# Fitting a nanobody to the loops and helices of a Clr5 domain

A surface that mixes greasy side chains, exposed backbone and positive charges poses an awkward chemical problem. A binder has to cover the nonpolar parts while compensating any polar group it takes away from water. This site, on a Clr5 domain-containing protein from Mycosphaerellaceae, offered just that mixture.

Target sequence: MSEPKMKRHQRIVDYFEQEYGQLGSTLAGWQAFSRDVGVPEGKSITQCKKFLKAVNVNIVDFVAAKKNGTAVYQFRSRAALAEYIRGHRSKRFPLGKAKEDSFLKSLLIHLV

Starting nanobody (VHH): EVQLVESGGGLVQAGGSLRLSCVASGITADLLNMAWYRQPPGNERDWVATIINDKIFYADSVKGRFTVSRDNAKNTLYLQMNSLEPEDTATYYCWDYIKKIWGQGTLVTVSS

Here is the predicted structure of the unmutated complex.
């Protein structure tokens, strides 16, 4: 992976921690994230995560939509999201990097 | 350009049933991430149920009594409400999480 993509991926991690709180430790942070993604605000972090697992949103596109104040695109299935990512190298996000952030981890899908 | 119109509300005795409909109009109504909310008289809107793709989630207060379904051919989201109780009295709204639009609401009154 090129150096510019690694820096962009780190900036995405930093953005999530800045916007929604470090370590994914507060319900308020998960509720804010849930609102921005477009799922119900759960009464607990566990409930928020459960709803977020049902949505199919690309991590890179979410950050771009959030920064531009536009609606984030939601894919109809995990298969549709996976096909999108396979066809667009710039929309891929490394598994190891996504696992460093609780919010990013909630949007993670396994491509294979 | 997209509109949501709820219908099927009315007066019903406790223990009764009602089926609410939310009809989406517009060019691309796919109903992927939809919810039912309700607003009891003099209170805030409360989450009732959500459908995200193929998964359905319910608030604890309605679980086992209410059922959500979706008919994409008719662009319609349904809420089947059974075993109604006076505390279910509210204006019921549908919400599209992707397009961020509310319906106009349909009033449900449950009498003792």
């Amino acid at each position: 992976m090129s150096e510019p993509k690694m820096k962009r991926h780190q900036r995405i991690v930093d953005y999530f921690e800045q916007e929604y709180g470090q370590l994914g430790s507060t319900l308020a942070g998960w509720q804010a994230f849930s609102r921005d993604v477009g799922v119900p605000e759960g009464k607990s972090i566990t409930q928020c995560k459960k709803f977020l697992k049902a949505v199919n949103v690309n991590i890179v596109d979410f950050v771009a939509a959030k920064k531009n104040g536009t609606a984030v695109y939601q894919f109809r299935s995990r298969a549709a999201l996976a096909e999108y990512i396979r066809g667009h190298r710039s929309k891929r996000f490394p598994l190891g990097k996504a696992k460093e952030d609780s919010f990013l981890k909630s949007l993670l899908i396994h491509l294979v | 350009e997209v509109q949501l119109v709820e219908s099927g509300g009315g007066l019903v005795q406790a223990g009764g049933s009602l089926r609410l409909s939310c009809v989406a109009s517009g060019i691309t109504a796919d109903l992927l991430n939809m919810a039912w909310y309700r607003q009891p008289p003099g209170n805030e809107r409360d989450w009732v149920a959500t459908i995200i793709n193929d998964k359905i989630f319910y608030a604890d207060s309605v679980k086992g009594r209410f059922t959500v379904s979706r008919d994409n051919a008719k662009n319609t989201l349904y809420l089947q409400m059974n075993s109604l109780e006076p505390e279910d009295t509210a204006t019921y709204y549908c919400w599209d999480y992707i397009k961020k639009i509310w319906g106009q609401g349909t009033l449900v009154t449950v009498s003792s």

All structures and binding effects here were predicted by computer, and none was measured. Residues are numbered sequentially along each chain, without an antibody scheme.

At the start, the nanobody's CDR2 and framework W47 covered the nonpolar patch around target P40, F51 and A54. CDR1 reached target G38, Q74 and R76, while CDR3 lay against the target's G38–P40 loop and Q74. A script chose the nanobody mutations, applying each set to the current lead, the best design so far.

## Variant 1: N53D+K55E+F57L+I98H

Binder N53 hydrogen-bonded to the backbone of target A54, which K55 also touched. F57 covered target K50, F51 and A54, and I98 met target Q74. According to the prediction, the variant bound far worse than the starting design. No reliable pose emerged, so contacts could not explain the loss.

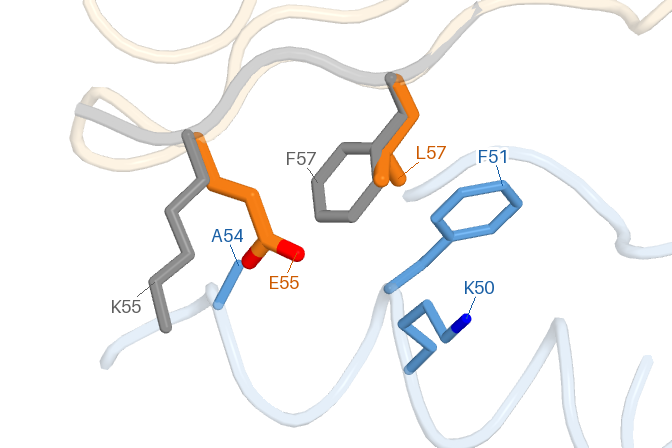
F57L and K55E overlaid on the earlier pose, with old side chains gray, new ones orange and target K50, F51 and A54 blue. Throughout, dashed lines are the polar contacts of just the one model drawn; the text goes by what most predictions agree on, which may be fewer bonds.

## Variant 2: L32Q+N33H+I52V+Y97I

Binder L32 touched target R76, and N33 hydrogen-bonded to target G38 and Q74. I52 sat on the nonpolar patch and Y97 on the target's G38–P40 loop. The computed verdict was strongly detrimental. The variant could not be placed with confidence, leaving the cause open.

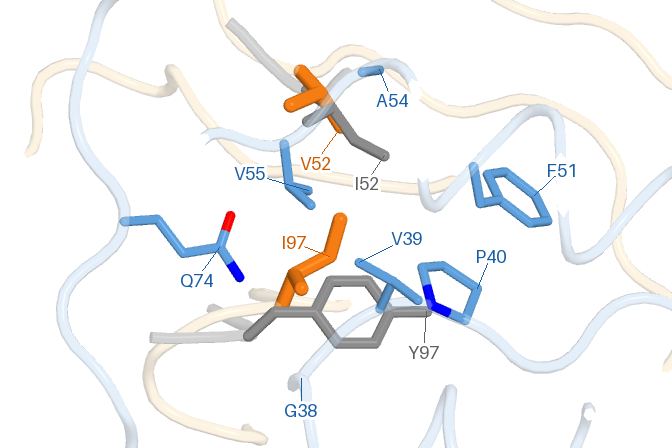
I52V and Y97I beside target G38–P40, F51, A54 and V55.

## Variant 3: T50F+N53M+F57V+I98V

Binder T50, N53, F57 and I98 met target P40, the A54 backbone, the K50–A54 stretch and Q74, respectively. With these mutations, predicted affinity fell sharply. In a shifted pose, F50 added target F51 and M53 moved to target R76, but V57 kept only target K50 and V98 had no stable partner. New salt bridges elsewhere apparently could not offset the lost packing and backbone hydrogen bonds.

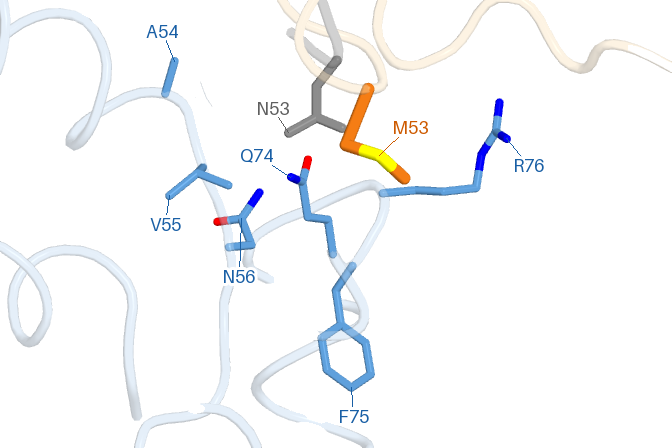
N53M with target A54–N56 and Q74–R76.

## Variant 4: I52F+Y97L

Binder I52 nestled among target V39, F51, A54 and V55, while Y97 covered target G38–P40. What the pair produced in the model was much weaker binding. Without a trustworthy pose or either mutation tried alone, neither could be blamed.

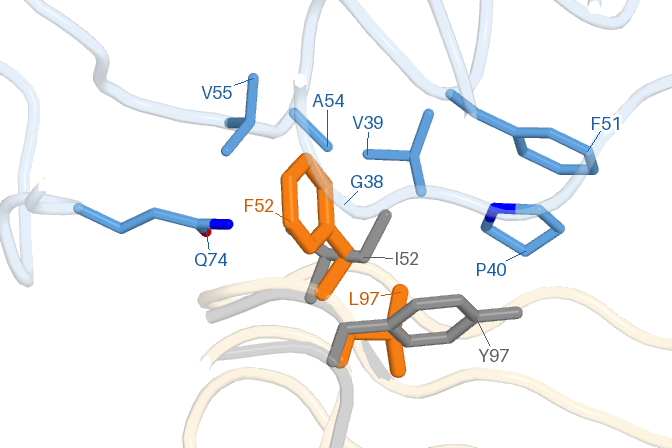
I52F and Y97L overlaid on the earlier pose, near target G38–P40, F51 and A54.

## Variant 5: L32F+N33S+I52K+N53L

Binder L32 rested on target R76 and I52 on the nonpolar patch, while N33 and N53 bonded to target backbone. The variant's predicted grip was far looser, with no dependable pose. Putting lysine's charge on a greasy surface may have been costly, though the other mutations could matter as much.

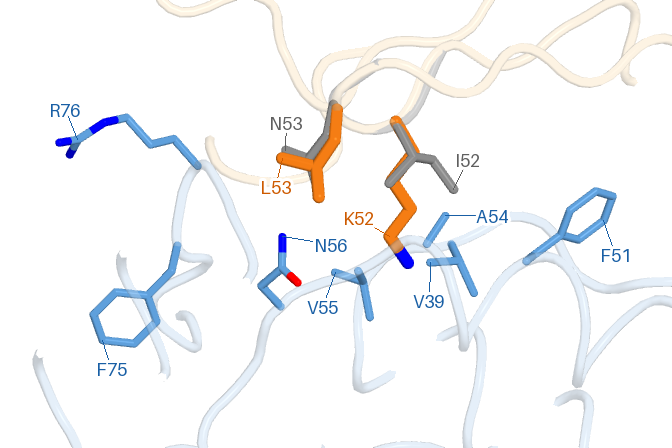
I52K and N53L overlaid on the earlier pose, near target V39, F51, A54 and V55.

## Variant 6: L32I+T50P

Binder L32 leaned on target R76, and T50 on target P40. The variant was predicted to bind better than the starting design and became the current lead.

P50 reached both target P40 and F51, while I32 only grazed target R76. Framework D46 gained a salt bridge to target K43 and W47 a bond to the target E41 backbone, although N33 lost its bond to target G38. Better nonpolar coverage from position 50 plausibly helped, but was not tested alone.

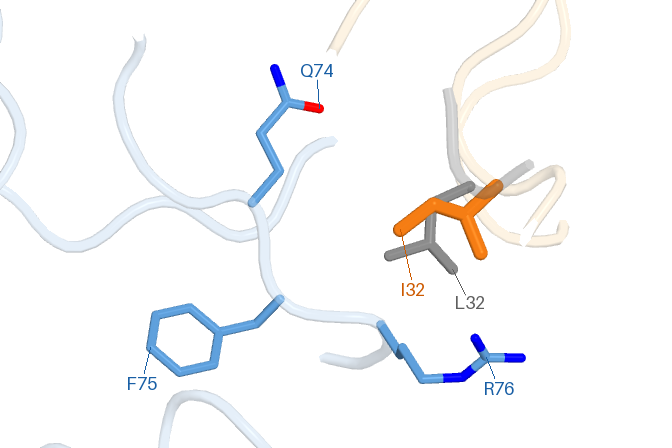
L32I beside target Q74, F75 and R76.

## Variant 7: A29W+I52W

Binder A29 had no lasting contact, whereas I52 touched target P40, F51, A54 and V55. The calculation judged the change inconsequential, and it was not kept. W29 remained unengaged. In a shifted pose, W52 lay on target V39, P40 and F51 and hydrogen-bonded to the F51 backbone, suggesting that a large ring could fit here if the binder moved.

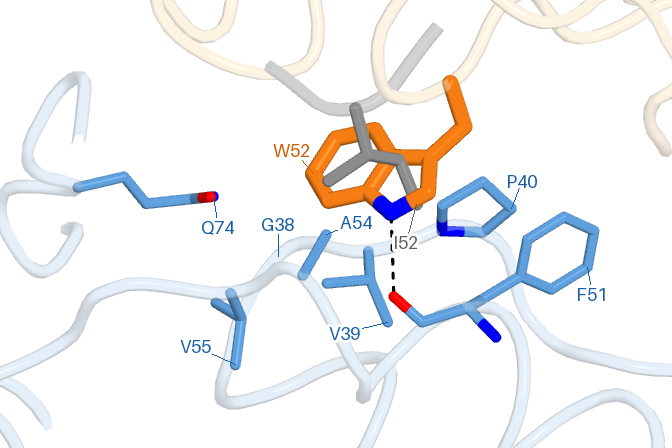
I52W among target V39, P40, F51, A54 and V55.

## Variant 8: A29G+I32L+K55N+Y97N

Binder A29 was unengaged, I32 and K55 brushed target R76 and A54 respectively, and Y97 rested on target P40. Modelled affinity stayed about where it was, so the current lead stood. L32 and N55 settled against those same partners, and N97 hydrogen-bonded to target Q74 and the G38 backbone. These polar contacts may have made up for the missing ring.

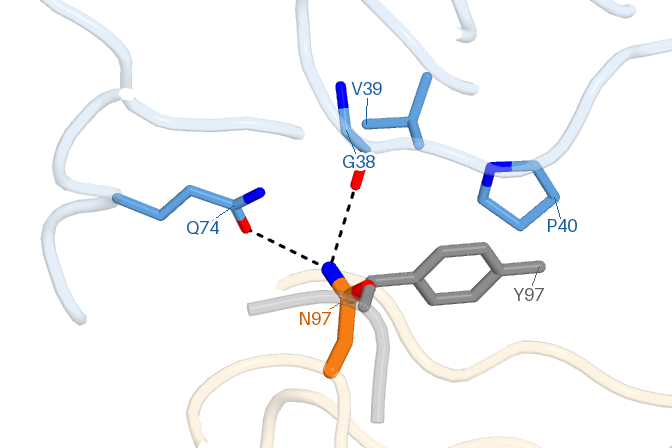
Y97N beside target G38–P40 and Q74.

## Variant 9: I32W+I98T

Binder I32 skimmed target R76, and I98 lay against target Q74. The mutations left predicted binding essentially unaltered and were dropped. W32 made fuller contact with target R76, while T98 let go of target Q74. A gain may have cancelled a loss, or neither contact mattered much.

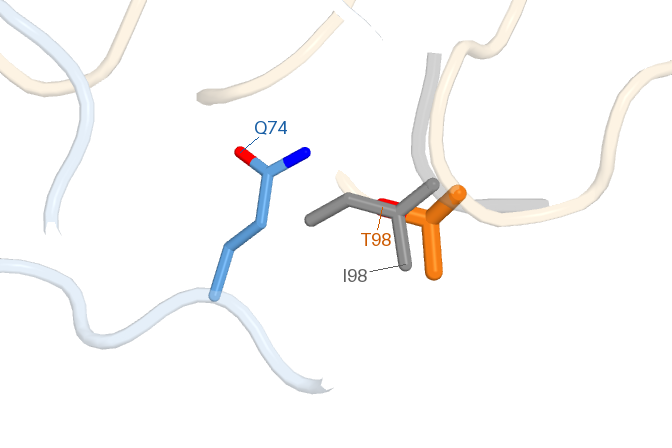
I98T next to target Q74.

## Variant 10: D30R+N33T+F57E+Y97F

Binder D30 formed a salt bridge with target R76, N33 had no stable partner, F57 touched target F51, and Y97 touched target P40. The variant's computed grip was tighter, and all four mutations were carried forward.

R30 lay along target Y73, hydrogen-bonding to it and to the target Q74 backbone, despite the nearby positive charge of target R76. T33 bonded to target Q74, E57 paired with target K50, and F97 spread across target G38–P40. The new polar network probably outweighed the lost salt bridge, though no single mutation could claim the gain.

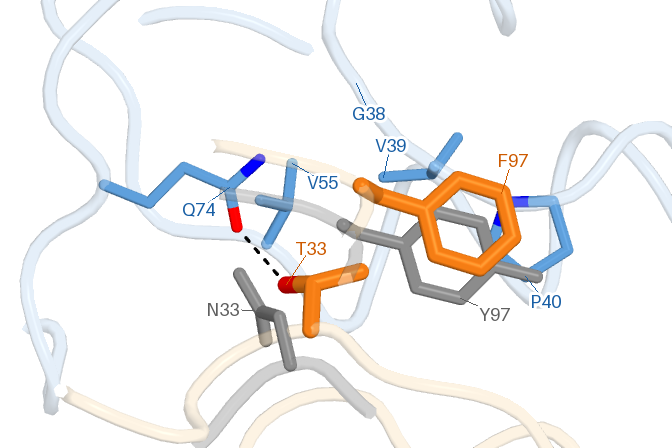
Y97F and N33T with target G38–P40, V55 and Q74.

## Variant 11: I32L+P50L

Binder I32 now touched target Q74 and R76, and P50 sat on target P40 and F51. The prediction had this variant binding better, making it the current lead.

Both leucines kept the same partners. Elsewhere, binder N53 and K100 gained hydrogen bonds to the backbones of target R76 and R35, respectively, while framework contacts with target E41 and K43 disappeared. Leucine may have filled the space over the nonpolar patch more fully, though its effect was not separated from the reversion at 32.

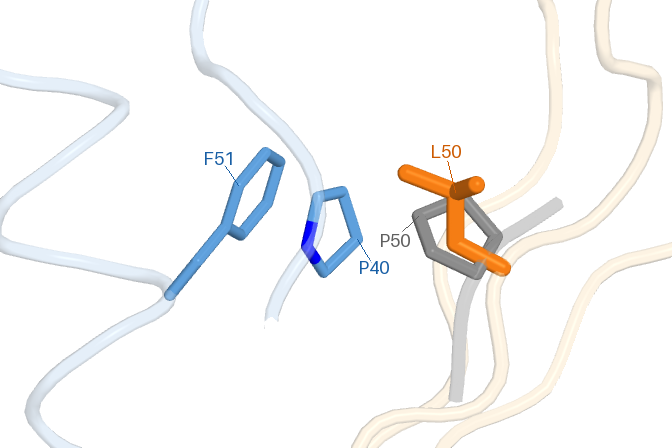
P50L against target P40 and F51.

## Variant 12: R30D+L50T+E57F+F97H

Binder R30 held target Y73 and Q74, L50 covered target P40 and F51, E57 paired with target K50, and F97 lay on target G38–P40. The modelled effect was detrimental.

D30 regained its salt bridge to target R76, and H97 kept the loop contacts. However, T50 missed target F51, and F57 offered packing in place of a charge pair. Those changes, with the loss of target Y73, probably contributed to the decline.

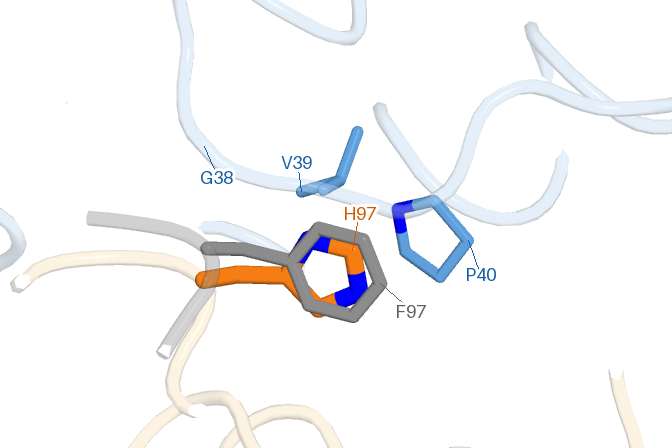
F97H beside target G38, V39 and P40.

## Variant 13: R30G+I52L

Binder R30 bonded to target Y73 and Q74, while I52 touched target P40, F51 and A54. With this pair, expected affinity fell. G30 made no lasting contact, L52 no longer reached target A54, and binder N53 lost its bond to that residue's backbone. Either the missing arginine or the altered branching at 52 could have been responsible.

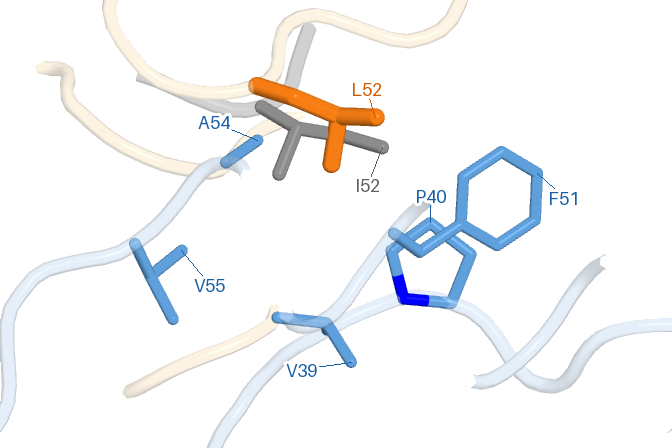
I52L among target V39, P40, F51, A54 and V55.

## Variant 14: N53D+E57L

Binder N53 hydrogen-bonded to the backbones of target A54 and R76, and E57 formed a salt bridge with target K50. The result was much weaker predicted binding. The nanobody adopted a different pose in which neither new residue held the target. Charged aspartate lacks asparagine's side-chain hydrogen-bond donor, and leucine cannot pair with a charge, so both anchors were probably removed together.

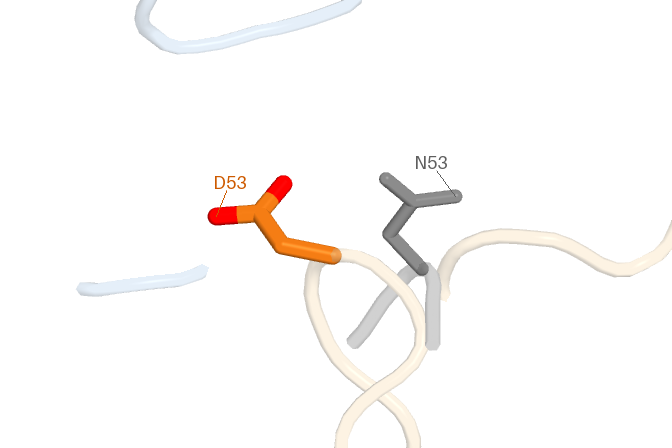
N53D, with the earlier binder overlaid on the variant's pose.

## Variant 15: T33Y+I98F

Binder T33 hydrogen-bonded to target Q74, and I98 pressed against the same residue. The modelled grip became far looser. The pose shifted, taking Y33 to target P40 and F51 and F98 to target V39 and P40, while binder R30 lost target Y73. The space around target Q74 may have been too tight for both rings.

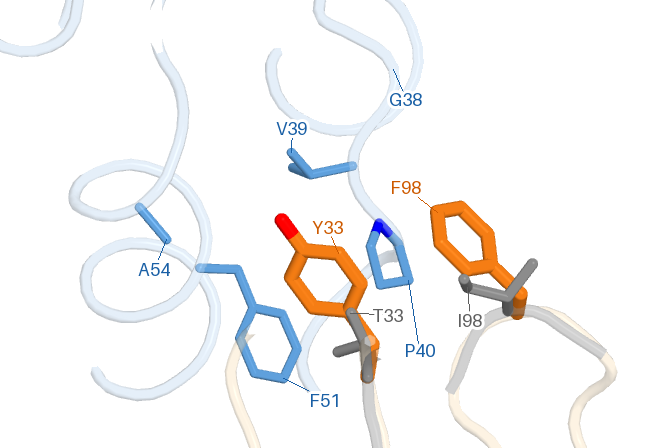
T33Y and I98F near target V39, P40 and F51, with the earlier binder overlaid on the variant's pose.

## Variant 16: T33N+I52V+K55H+E57I

Binder T33 bonded to target Q74, I52 occupied the nonpolar patch, K55 grazed target A54, and E57 paired with target K50. According to the prediction, the variant bound worse than the current lead.

As the pose moved, V52 slid to target A54 and V55, H55 bonded to the target A54 backbone, and I57 lay on target K50 and F51. N33 scarcely reached target Q74, and binder R30 lost its hydrogen bonds. The eroded polar network was a likely cause.

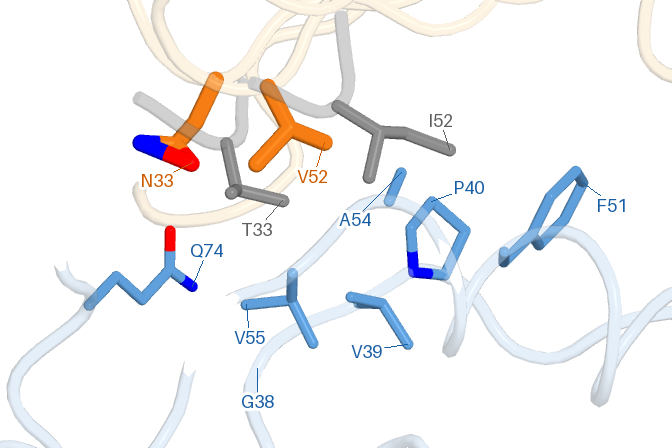
I52V and T33N near target P40, F51, A54, V55 and Q74.

## Variant 17: R30V+L50V+I52Y+I98H

Binder R30 engaged target Y73 and Q74, L50 and I52 shared target P40 and F51, and I98 touched target Q74. The computed verdict was severely detrimental.

V50 kept its partners in a shifted pose, Y52 met target K50 and F51, and H98 bonded to the target R76 backbone. Binder V30, L32 and T33 all lost their contacts, and that release of CDR1 may explain the drop.

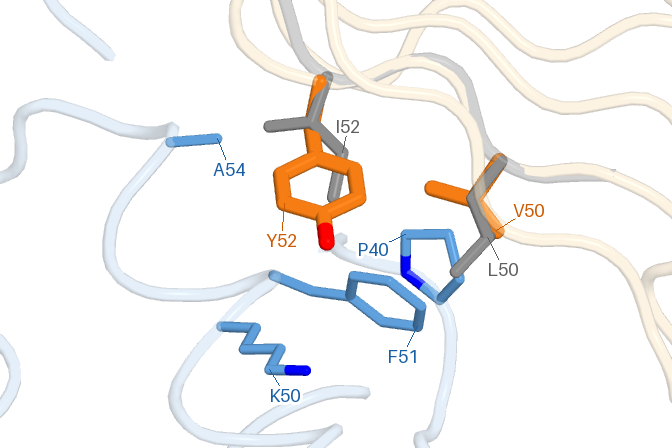
I52Y and L50V near target P40, K50, F51 and A54, with the earlier binder overlaid on the variant's pose.

## Variant 18: N53Y+E57R+F97G+K100Y

Binder N53 and K100 bonded to target backbone, E57 paired with target K50, and F97 covered target G38–P40. Predicted affinity dropped steeply. The binder shifted, with Y53 on target F75 and R76, R57 on target A54, Y100 on target R35, and G97 hardly reaching target G38. Simple packing seemed a poor replacement for the lost polar bonds and loop coverage.

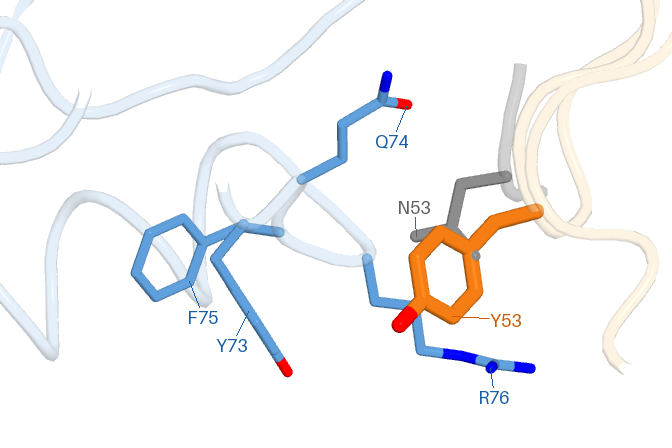
N53Y near target Y73–R76, with the earlier binder overlaid on the variant's pose.

## Variant 19: L50V+E57R

Binder L50 spanned target P40 and F51, and E57 complemented the charge of target K50. What these mutations produced was weaker computed binding. V50 kept only target P40, while R57 lay on target K50 and F51, bringing positive charges together. Repulsion and thinner nonpolar coverage probably both played a part.

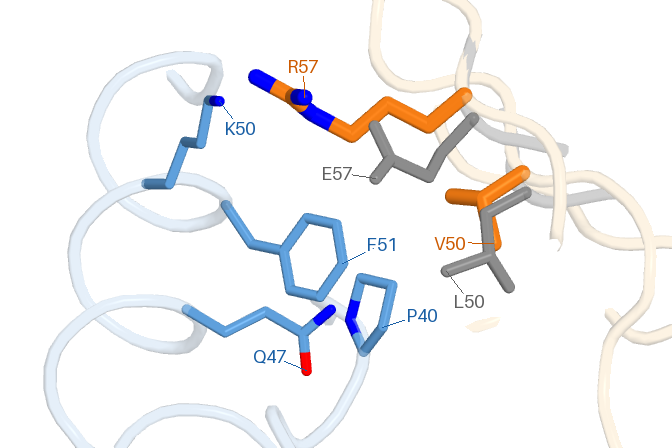
E57R and L50V with target P40, Q47, K50 and F51.

## What this target wants from a binder

The best design was variant 11, which differed from the start by D30R+N33T+T50L+F57E+Y97F. It was predicted to bind far better than the starting nanobody, with a confidently modelled interface.

Final sequence: EVQLVESGGGLVQAGGSLRLSCVASGITARLLTMAWYRQPPGNERDWVALIINDKIEYADSVKGRFTVSRDNAKNTLYLQMNSLEPEDTATYYCWDFIKKIWGQGTLVTVSS

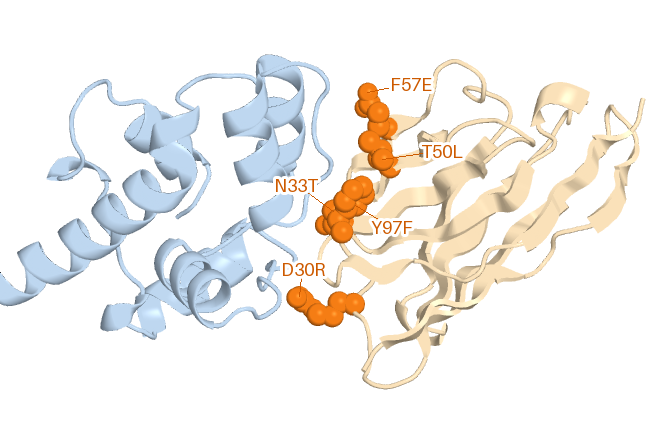
The final complex, with the target pale blue, the binder pale orange and side chains that differ from the start as orange spheres.

The predictions favored a nonpolar centre surrounded by matched polar groups, although mutations always came in sets, so each position's role remains an inference. In the centre, binder L50 and I52 covered target P40 and F51, and F97 lay across target G38–P40. Tryptophan at 52 and asparagine at 97 were tolerated in an earlier lead, without a gain.

Around that centre, the favored residues were glutamate at 57 facing target K50, arginine at 30 reaching target Y73, and a compact threonine at 33 bonding to target Q74. Binder N53 held the target backbone, and every variant that replaced it was predicted to bind far worse. Binder L32 and I98 added packing at target Q74, and K100 reached the target R35 backbone.

The predictions argued against a positive charge opposite target K50, shrinking binder L50 to valine or threonine, placing large rings at both 33 and 98, and trading the polar anchors at 30, 53 and 57 for nonpolar packing.